# Side-chain choices in a minibinder against a Piscirickettsia salmonis phasin

The target was a phasin family protein from Piscirickettsia salmonis, or possibly one domain of it.

Target sequence: MNSFDHFVKAATQHLSELSTLSAEYALQQSKYNLAYYNALTHCYGEFCKQAHQQKDTNDFFNSGSTLLSQLSATSAKYLSESMILATTKTKESETLFNFNCPYHNATESNQNNKPAETKK

Starting minibinder, 63 residues: MSKEEIFRKNTIKWKEKYMEKYGLSEEQAEYIASMAAEQFIALLGDNATEESVSQLLQNIANH

Structure prediction before any mutation:
């Protein structure tokens, strides 16, 4: 097996690993999105039920601070989970690229650029 | 369709639906529909369409 065949095989494996990482990220983010939509629906739906029982429009708008607090807490949780997931997947991606160099060290991965020299 | 137009169309539609479903006054229903529409449009960002926002607002009506 010559150097070109080794390069193609390594590149194919790295593409597969990157594709898997992207799929995992999309799946987990979709789960967080769904949980967030359901939480928002619950906040608004419960407020609608309680609003029906309120007789004074001013009490309705004044009590809206509870809704806003619940929406804020739900949004903060969603943002926190999304940021942690993005950070984790970015770190995993960096490990994949930093550890996996599919070329011989004398060849750049970006197609026949000038040879790179490492200086001390 | 602009996010402003998505907002306006959905607020009008779901105000009426929430009045019917929950027995809310027009002011109450408009307050809830407009707040929820604004939040769902912001959440969806560039993916916001009249239909996608309407689907999320429908979940509130079906709660």
């Amino acid at each position: 097996m010559n150097s070109f065949d080794h390069f193609v095989k390594a590149a194919t494996q790295h593409l597969s690993e990157l594709s898997t990482l992207s799929a995992e990220y999309a799946l987990q983010q979709s789960k967080y999105n769904l949980a967030y939509y359901n939480a928002l629906t619950h906040c608004y739906g419960e407020f609608c039920k309680q609003a029906h029982q309120q007789k004074d429009t001013n009490d309705f708008f004044n009590s809206g601070s509870t809704l806003l607090s619940q929406l804020s807490a739900t949004s903060a949780k969603y943002l926190s989970e999304s940021m942690i997931l993005a950070t984790t997947k970015t770190k995993e991606s960096e490990t994949l690229f930093n550890f996996n160099c599919p070329y011989h060290n004398a060849t750049e991965s970006n197609q026949n650029n000038k040879p790179a020299e490492t200086k001390k | 369709m602009s996010k402003e137009e998505i907002f306006r169309k959905n607020t009008i539609k779901w105000k009426e639906k929430y009045m019917e479903k929950y027995g809310l006054s027009e002011e109450q229903a408009e307050y809830i529909a407009s707040m929820a529409a604004e939040q769902f449009i912001a959440l969806l960002g560039d993916n916001a369409t009249e239909e996608s926002v309407s689907q999320l607002l429908q979940n509130i009506a079906n709660h």

The site on the target was mostly helical. One stretch ran from Y36 to H52, presenting aromatic Y37, Y44 and F47 alongside polar T41, H42, E46 and K49. A loop at Q54 to D56 led to another helical stretch bearing F60, F61 and L68. The binder faced this surface mainly with its second and third helices.

All structures and outcomes described here were computed from models of the interface, and none was measured.

## Design 1: N59K

N59K in the binder, compared with the starting design, produced tighter predicted binding. The asparagine, in helix 3, had rested against target T41. Lysine kept that contact and added a hydrogen bond to target N38, so its longer reach probably helped. The mutation was carried forward.

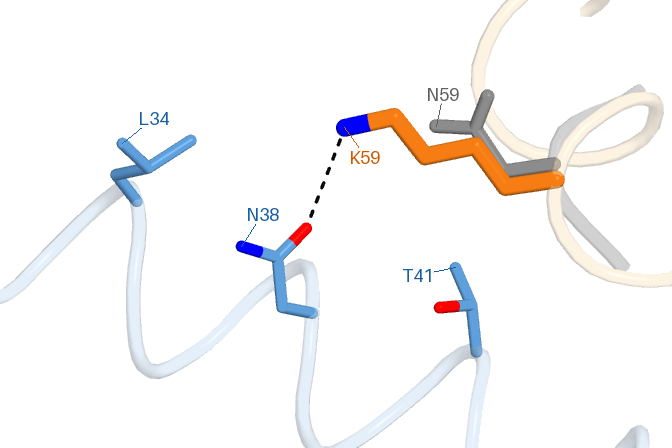
Binder N59K beside target L34, N38 and T41, with the old side chain gray, the new one orange and target residues blue. In every panel, a dashed line is a polar contact in that particular model; the description keeps to bonds found in a majority of the models.

## Design 2: A36G and L43I

With A36G and L43I made in the binder, predicted binding went down sharply. In helix 2, A36 had touched target Y44, and L43 had lain against target Y36 and Y37. The variant could not be placed reliably on the target, leaving its contacts unknown. Glycine removes a methyl group and loosens helices, while isoleucine branches close to the backbone, so either could have disturbed this aromatic packing.

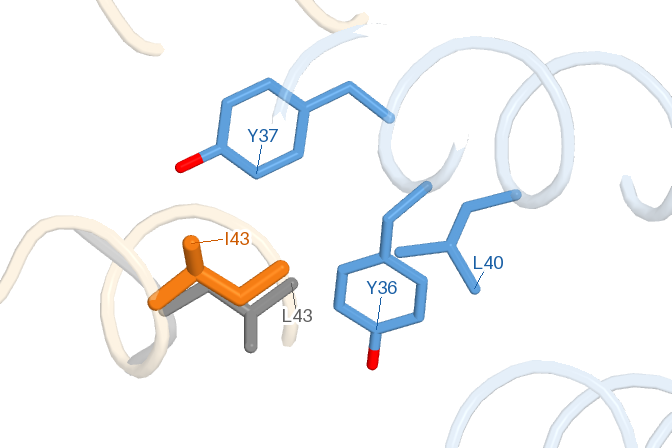
Binder L43I, overlaid on the earlier pose, with target Y36, Y37 and L40.

## Design 3: G23H, Q28R and L56F

The mutations were G23H, Q28R and L56F, and the predicted verdict was stabilizing for binding. In helix 2, arginine kept the glutamine's contact with target F60, leaned on target Q54 and donated hydrogen bonds to the target backbone at A51 and Q54. In helix 3, leucine had met only target Y37, whereas phenylalanine also reached target L40, T41 and Y44.

Binder loop position 23 only grazed the target before and after. The other two mutations therefore seemed the likelier contributors, although their shares could not be separated. All three were carried forward.

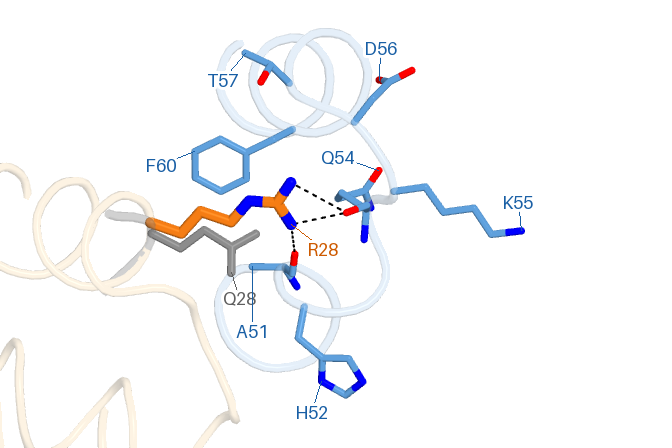
Binder Q28R with target A51, H52, Q54, K55, D56, T57 and F60.

## Design 4: R28K, Y31K and H63D

R28K, Y31K and H63D, compared with the best design so far, produced far looser predicted binding. No dependable complex emerged. Binder Y31 had covered target F60 and F61, a hydrophobic pair probably ill suited to lysine. Lysine at binder position 28 also lacked arginine's broad hydrogen-bonding group, and the terminal H63 had bonded to target E46. The loss could not be assigned to one mutation.

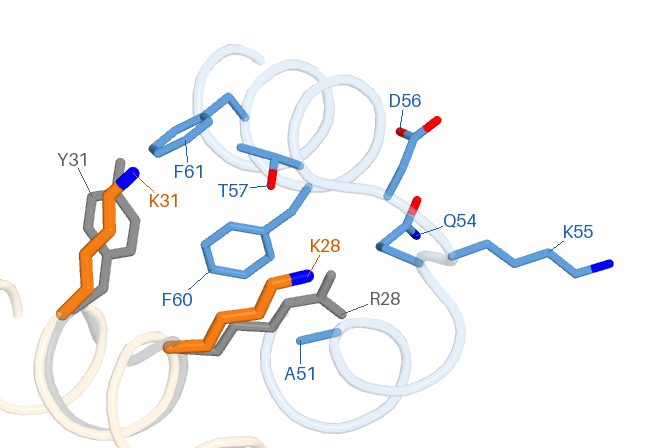
Binder R28K and Y31K, overlaid on the earlier pose, near target A51, Q54, F60 and F61.

## Design 5: I32L, M35Q and L43R

When I32L, M35Q and L43R were made, modelled binding fell steeply. These helix 2 residues had formed a nonpolar stripe, with I32 on target F47 and C48, M35 on target Y44 and L68, and L43 on target Y36. The variant's placement was uncertain, but reshaping that stripe while adding an amide and a charge plausibly spoiled the fit.

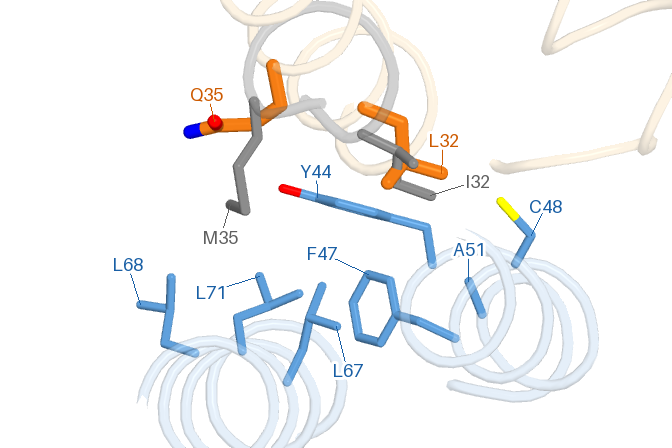
Binder I32L and M35Q, overlaid on the earlier pose, near target Y44, F47, C48 and L68.

## Design 6: E27M and K59N

For E27M with K59N, the computed verdict was stabilizing for binding. The glutamate in helix 2 had made no consistent contact, whereas methionine settled against target F60 and F61. At binder position 59, lysine had been touching target Y37 and T41, and the returning asparagine touched and hydrogen-bonded to that tyrosine.

A flexible nonpolar side chain suits aromatic rings, so methionine offered a plausible explanation, but neither mutation was tested alone in this background. Both were carried forward.

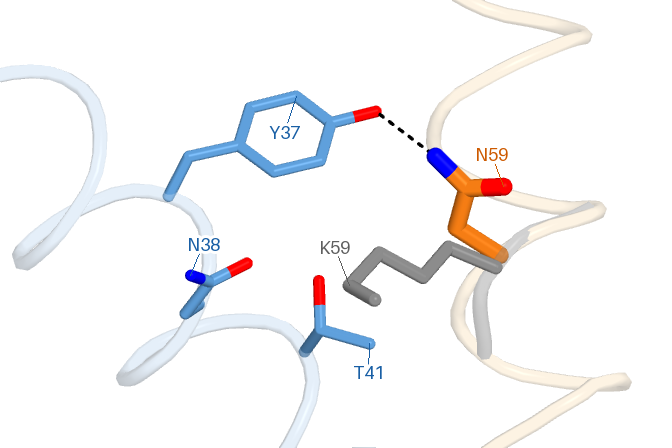
Binder K59N with target Y37, N38 and T41.

## Design 7: Q39H

Q39H, set against the best design so far, produced roughly equivalent predicted binding. The glutamine in helix 2 had touched target Y44 and hydrogen-bonded to it. Histidine preserved the bond and shifted its packing to target L40 and L71, apparently an even trade. Glutamine was retained.

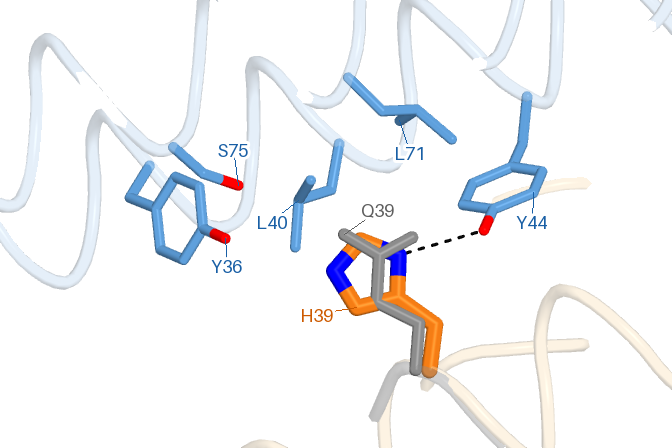
Binder Q39H with target Y36, L40, Y44, L71 and S75.

## Design 8: R28M and M35I

With R28M and M35I in the binder, predicted binding dropped a long way. No reliable bound arrangement was found. Methionine's side chain could not replace the hydrogen bonds from binder R28 to the target backbone. Isoleucine, shorter and stiffer than binder M35, may also have failed to span target Y44 and L68.

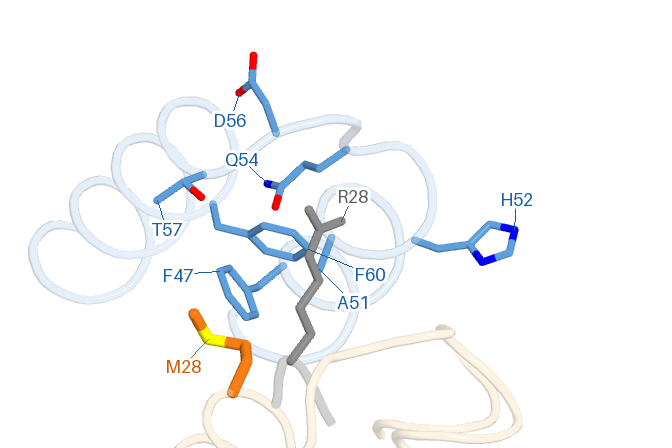
Binder R28M with target F47, A51, H52, Q54, D56, T57 and F60.

## Design 9: R28H

The mutation was R28H, and the predicted verdict was destabilizing for binding. Histidine still touched target F60, but lost the packing against target Q54 and the hydrogen bonds to the target backbone at A51 and Q54. As a single change, this suggested that arginine's length and donor groups mattered for reaching carbonyls at the end of the target helix. Arginine stayed.

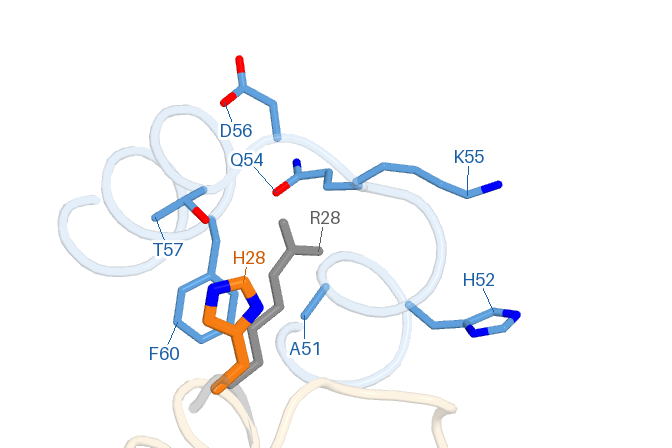
Binder R28H with target A51, H52, Q54, K55, D56, T57 and F60.

## Design 10: I32Y

I32Y produced much looser predicted binding than the best design so far. The isoleucine had sat against target F47 and C48, near the middle of the interface. With tyrosine, the binder had no convincing position on the target. The large ring and its hydroxyl probably did not fit a space suited to a compact aliphatic side chain.

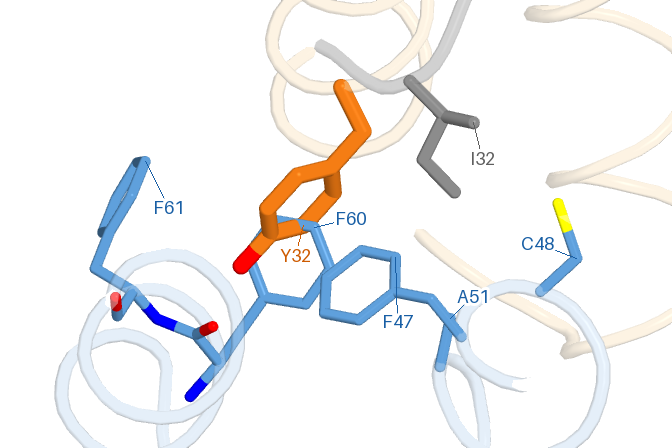
Binder I32Y, overlaid on the earlier pose, with target F47, C48, A51, F60 and F61.

## Design 11: Y22F, L24D and M35F

Once Y22F, L24D and M35F were made, computed binding went far down. Binder Y22, in helix 1, had touched target C48, and the loop residue L24 had covered target A51 and H52. Aspartate put a charge in that packed position, while phenylalanine at binder position 35 may have crowded target Y44 and L68. Without a trustworthy model of the complex, neither explanation could be confirmed, nor could the lost tyrosine hydroxyl be dismissed.

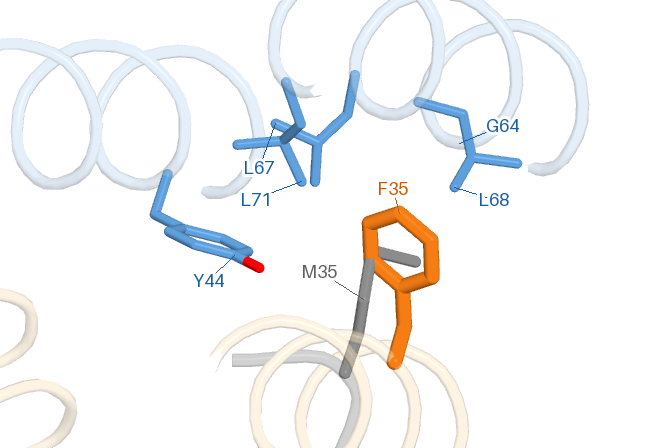
Binder M35F with target Y44, G64, L67, L68 and L71.

## Design 12: Y22F, I32V and L43D

For Y22F, I32V and L43D, the predicted verdict was strongly destabilizing. The new contacts could not be established. Phenylalanine preserved the ring that had met target C48, but valine offered less surface to target F47 and C48. Aspartate replaced the leucine beside target Y36 with a short, charged group. Lost hydrophobic coverage was a reasonable reading of the combined result.

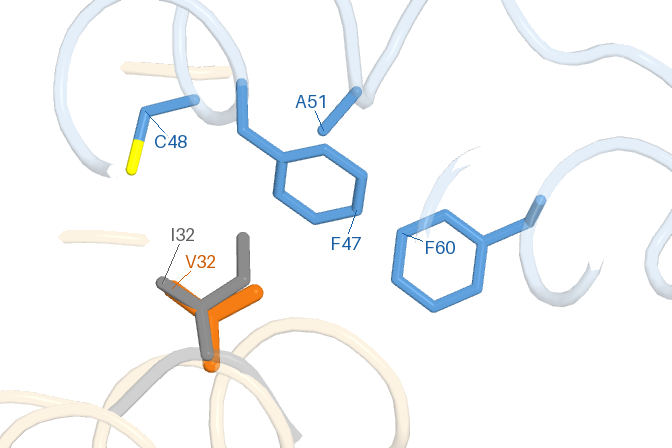
Binder I32V, overlaid on the earlier pose, with target F47, C48, A51 and F60.

## Design 13: Q55L and I60K

Q55L and I60K, compared with the best design so far, produced far weaker modelled binding. In helix 3, Q55 had only brushed target Y37, whereas I60 had nestled against target T41 and Y44. Burying a lysine there seemed the likelier cost, although the mutations came together and the variant had no well-defined placement.

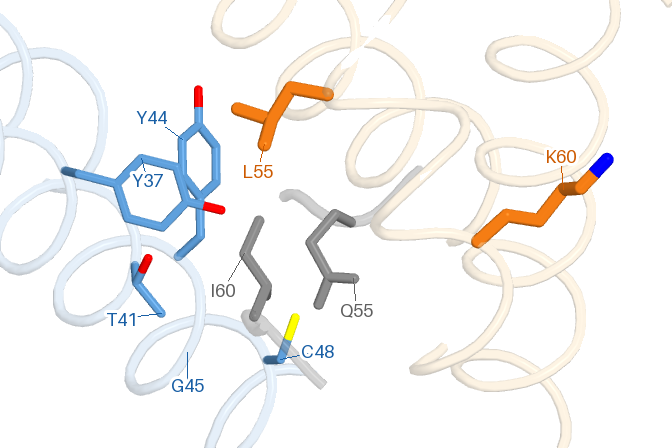
Binder I60K and Q55L, overlaid on the earlier pose, with target Y37, T41, Y44, G45 and C48.

## Design 14: Y22T, R28Q and F56I

With Y22T, R28Q and F56I introduced, predicted binding fell heavily. The bound geometry was unresolved, and all three side chains had shrunk. Threonine removed the binder's ring beside target C48, glutamine shortened its reach toward the target loop, and isoleucine removed its ring across target Y37, L40 and Y44. The starting design had formed a modelled interface with Q28, so that reversion alone seemed an incomplete explanation.

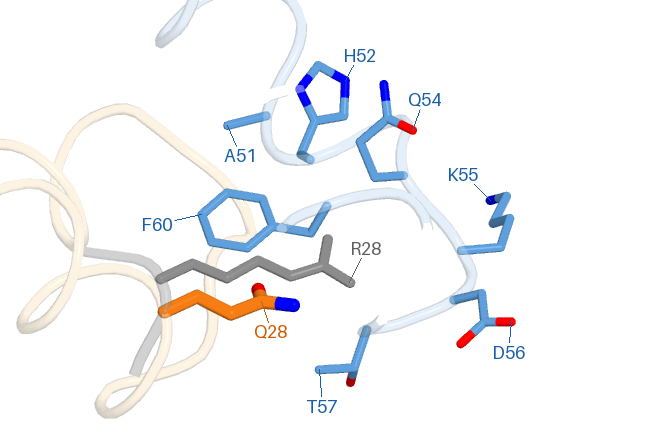
Binder R28Q, overlaid on the earlier pose, near target A51, H52, Q54 and F60.

## Design 15: R28V, A36V and Q39Y

The mutations were R28V, A36V and Q39Y, and the computed verdict was severely destabilizing. Valine at binder position 28 had no side-chain donor for the target backbone. Binder A36 and Q39 had both met target Y44, so enlarging them together may have crowded that ring. No credible complex was available to distinguish these causes.

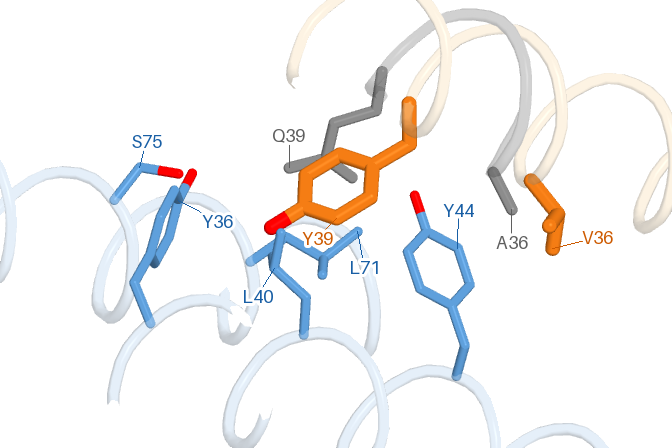
Binder Q39Y and A36V, overlaid on the earlier pose, with target Y36, L40, Y44, L71 and S75.

## Design 16: L24R and Q39R

L24R and Q39R, relative to the best design so far, produced much looser predicted binding. The leucine had lain against target A51 and H52, and the glutamine had bonded to target Y44. Arginine can donate hydrogen bonds, but its bulk and charge may have been hard to accommodate at either position. Where the variant sat on the target remained unclear.

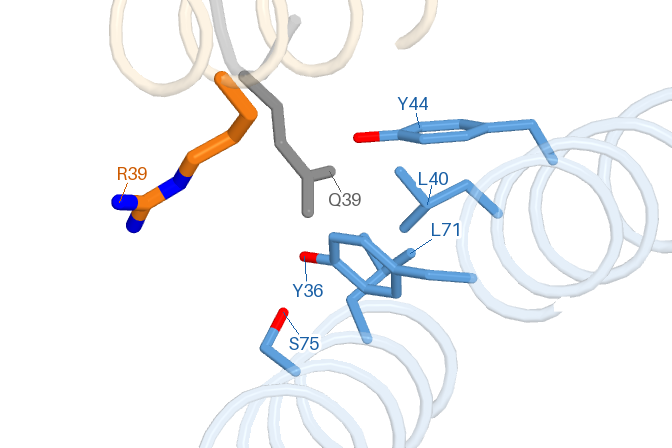
Binder Q39R, overlaid on the earlier pose, with target Y36, L40, Y44, L71 and S75.

## Design 17: I32N and I60V

When I32N and I60V were made, expected binding went down greatly. Asparagine brought a polar amide to the position facing target F47 and C48, and valine trimmed the side chain facing target T41 and Y44. Packing may thus have weakened on two binder helices at once, though the model was too uncertain to show it.

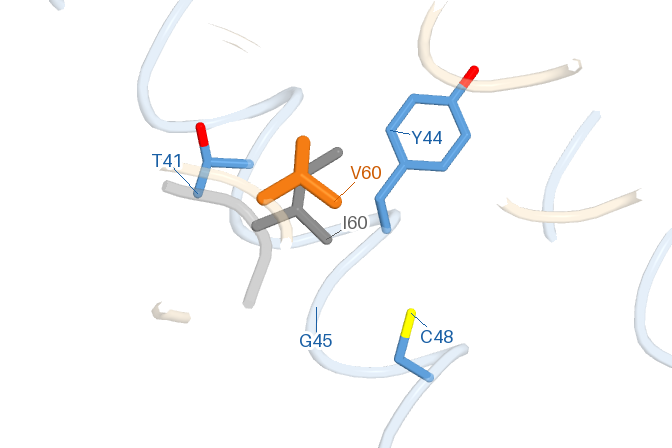
Binder I60V, overlaid on the earlier pose, with target T41, Y44, G45 and C48.

## Design 18: N59D and I60E

For N59D with I60E, the predicted verdict was strongly destabilizing for binding. Aspartate removed the amide that had bonded to target Y37, and glutamate replaced the nonpolar partner of target T41 and Y44. Stripping water from a carboxylate is costly, which might explain the loss, but there were no reliable new contacts to examine.

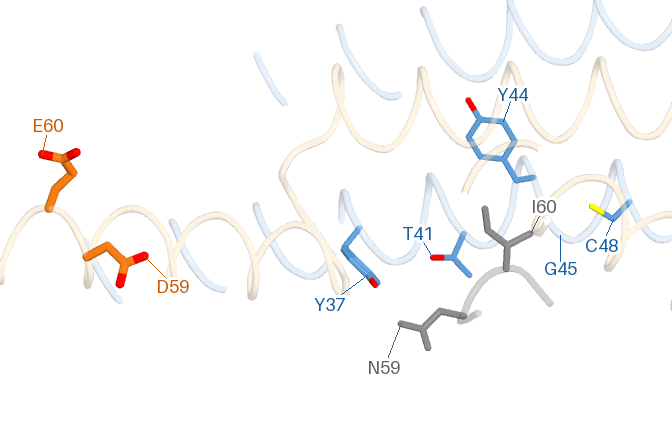
Binder I60E and N59D, overlaid on the earlier pose, with target Y37, T41, Y44, G45 and C48.

## Design 19: H63D

H63D, compared with the best design so far, produced about equivalent predicted binding. The terminal histidine had hydrogen-bonded to target H42 and E46. Aspartate kept the first bond and gained a salt bridge and a backbone hydrogen bond with target K49, but sat near the like charge of target E46. These effects may have cancelled, and histidine was retained. The result also pointed toward R28K, Y31K or both as the source of the loss in design 4.

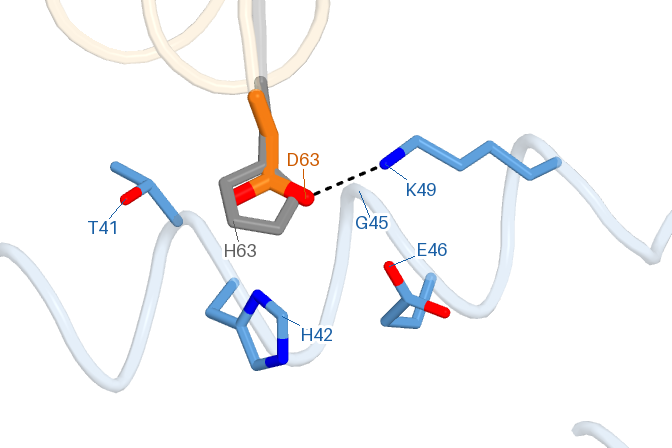
Binder H63D with target T41, H42, G45, E46 and K49.

## The best design overall

Design 6 ranked best, with a confidently modelled interface and far better predicted binding than the start. It carried G23H, E27M, Q28R and L56F, with position 59 back at asparagine.

Final sequence: MSKEEIFRKNTIKWKEKYMEKYHLSEMRAEYIASMAAEQFIALLGDNATEESVSQFLQNIANH

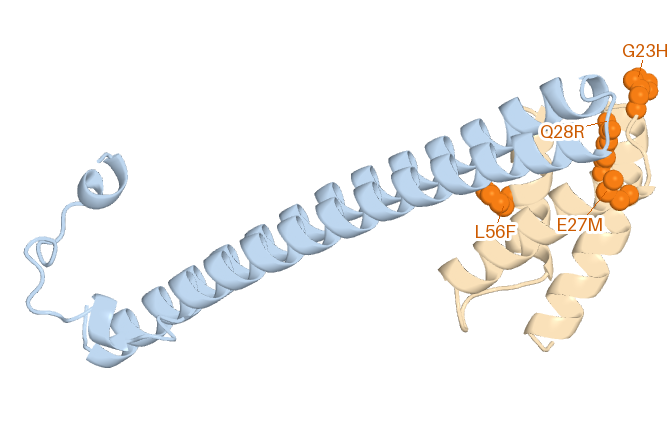
The final complex, with the target pale blue, the binder pale orange and side chains that differ from the start as orange spheres.

## What the predictions favored

The predictions favored continuous hydrophobic coverage of the target's aromatic residues. Binder M27 and Y31 covered target F60 and F61, and binder I32 met target F47 and C48. Binder M35, the small A36, F56 and I60 surrounded target Y44, while binder Y22, L24, F40 and L43 extended the packing at either end. Most of these positions were changed only in combination, and binder F40 never was, so their individual importance remained an inference.

Among the binder's polar contacts, the clearest preference was for arginine at position 28, long enough to reach the target backbone at A51 and Q54. Other binder positions allowed some choice where a hydrogen bond survived, with glutamine or histidine at 39 and histidine or aspartate at 63. At binder position 59, lysine beat asparagine as a single change, though the best design carried asparagine.

The predictions argued directly against tyrosine at binder position 32 and histidine at 28. The combined mutations also cautioned against charges at binder positions 24, 31, 43 and 60, and against changing the size or polarity of the nonpolar side chains fitted around target Y44 and F47.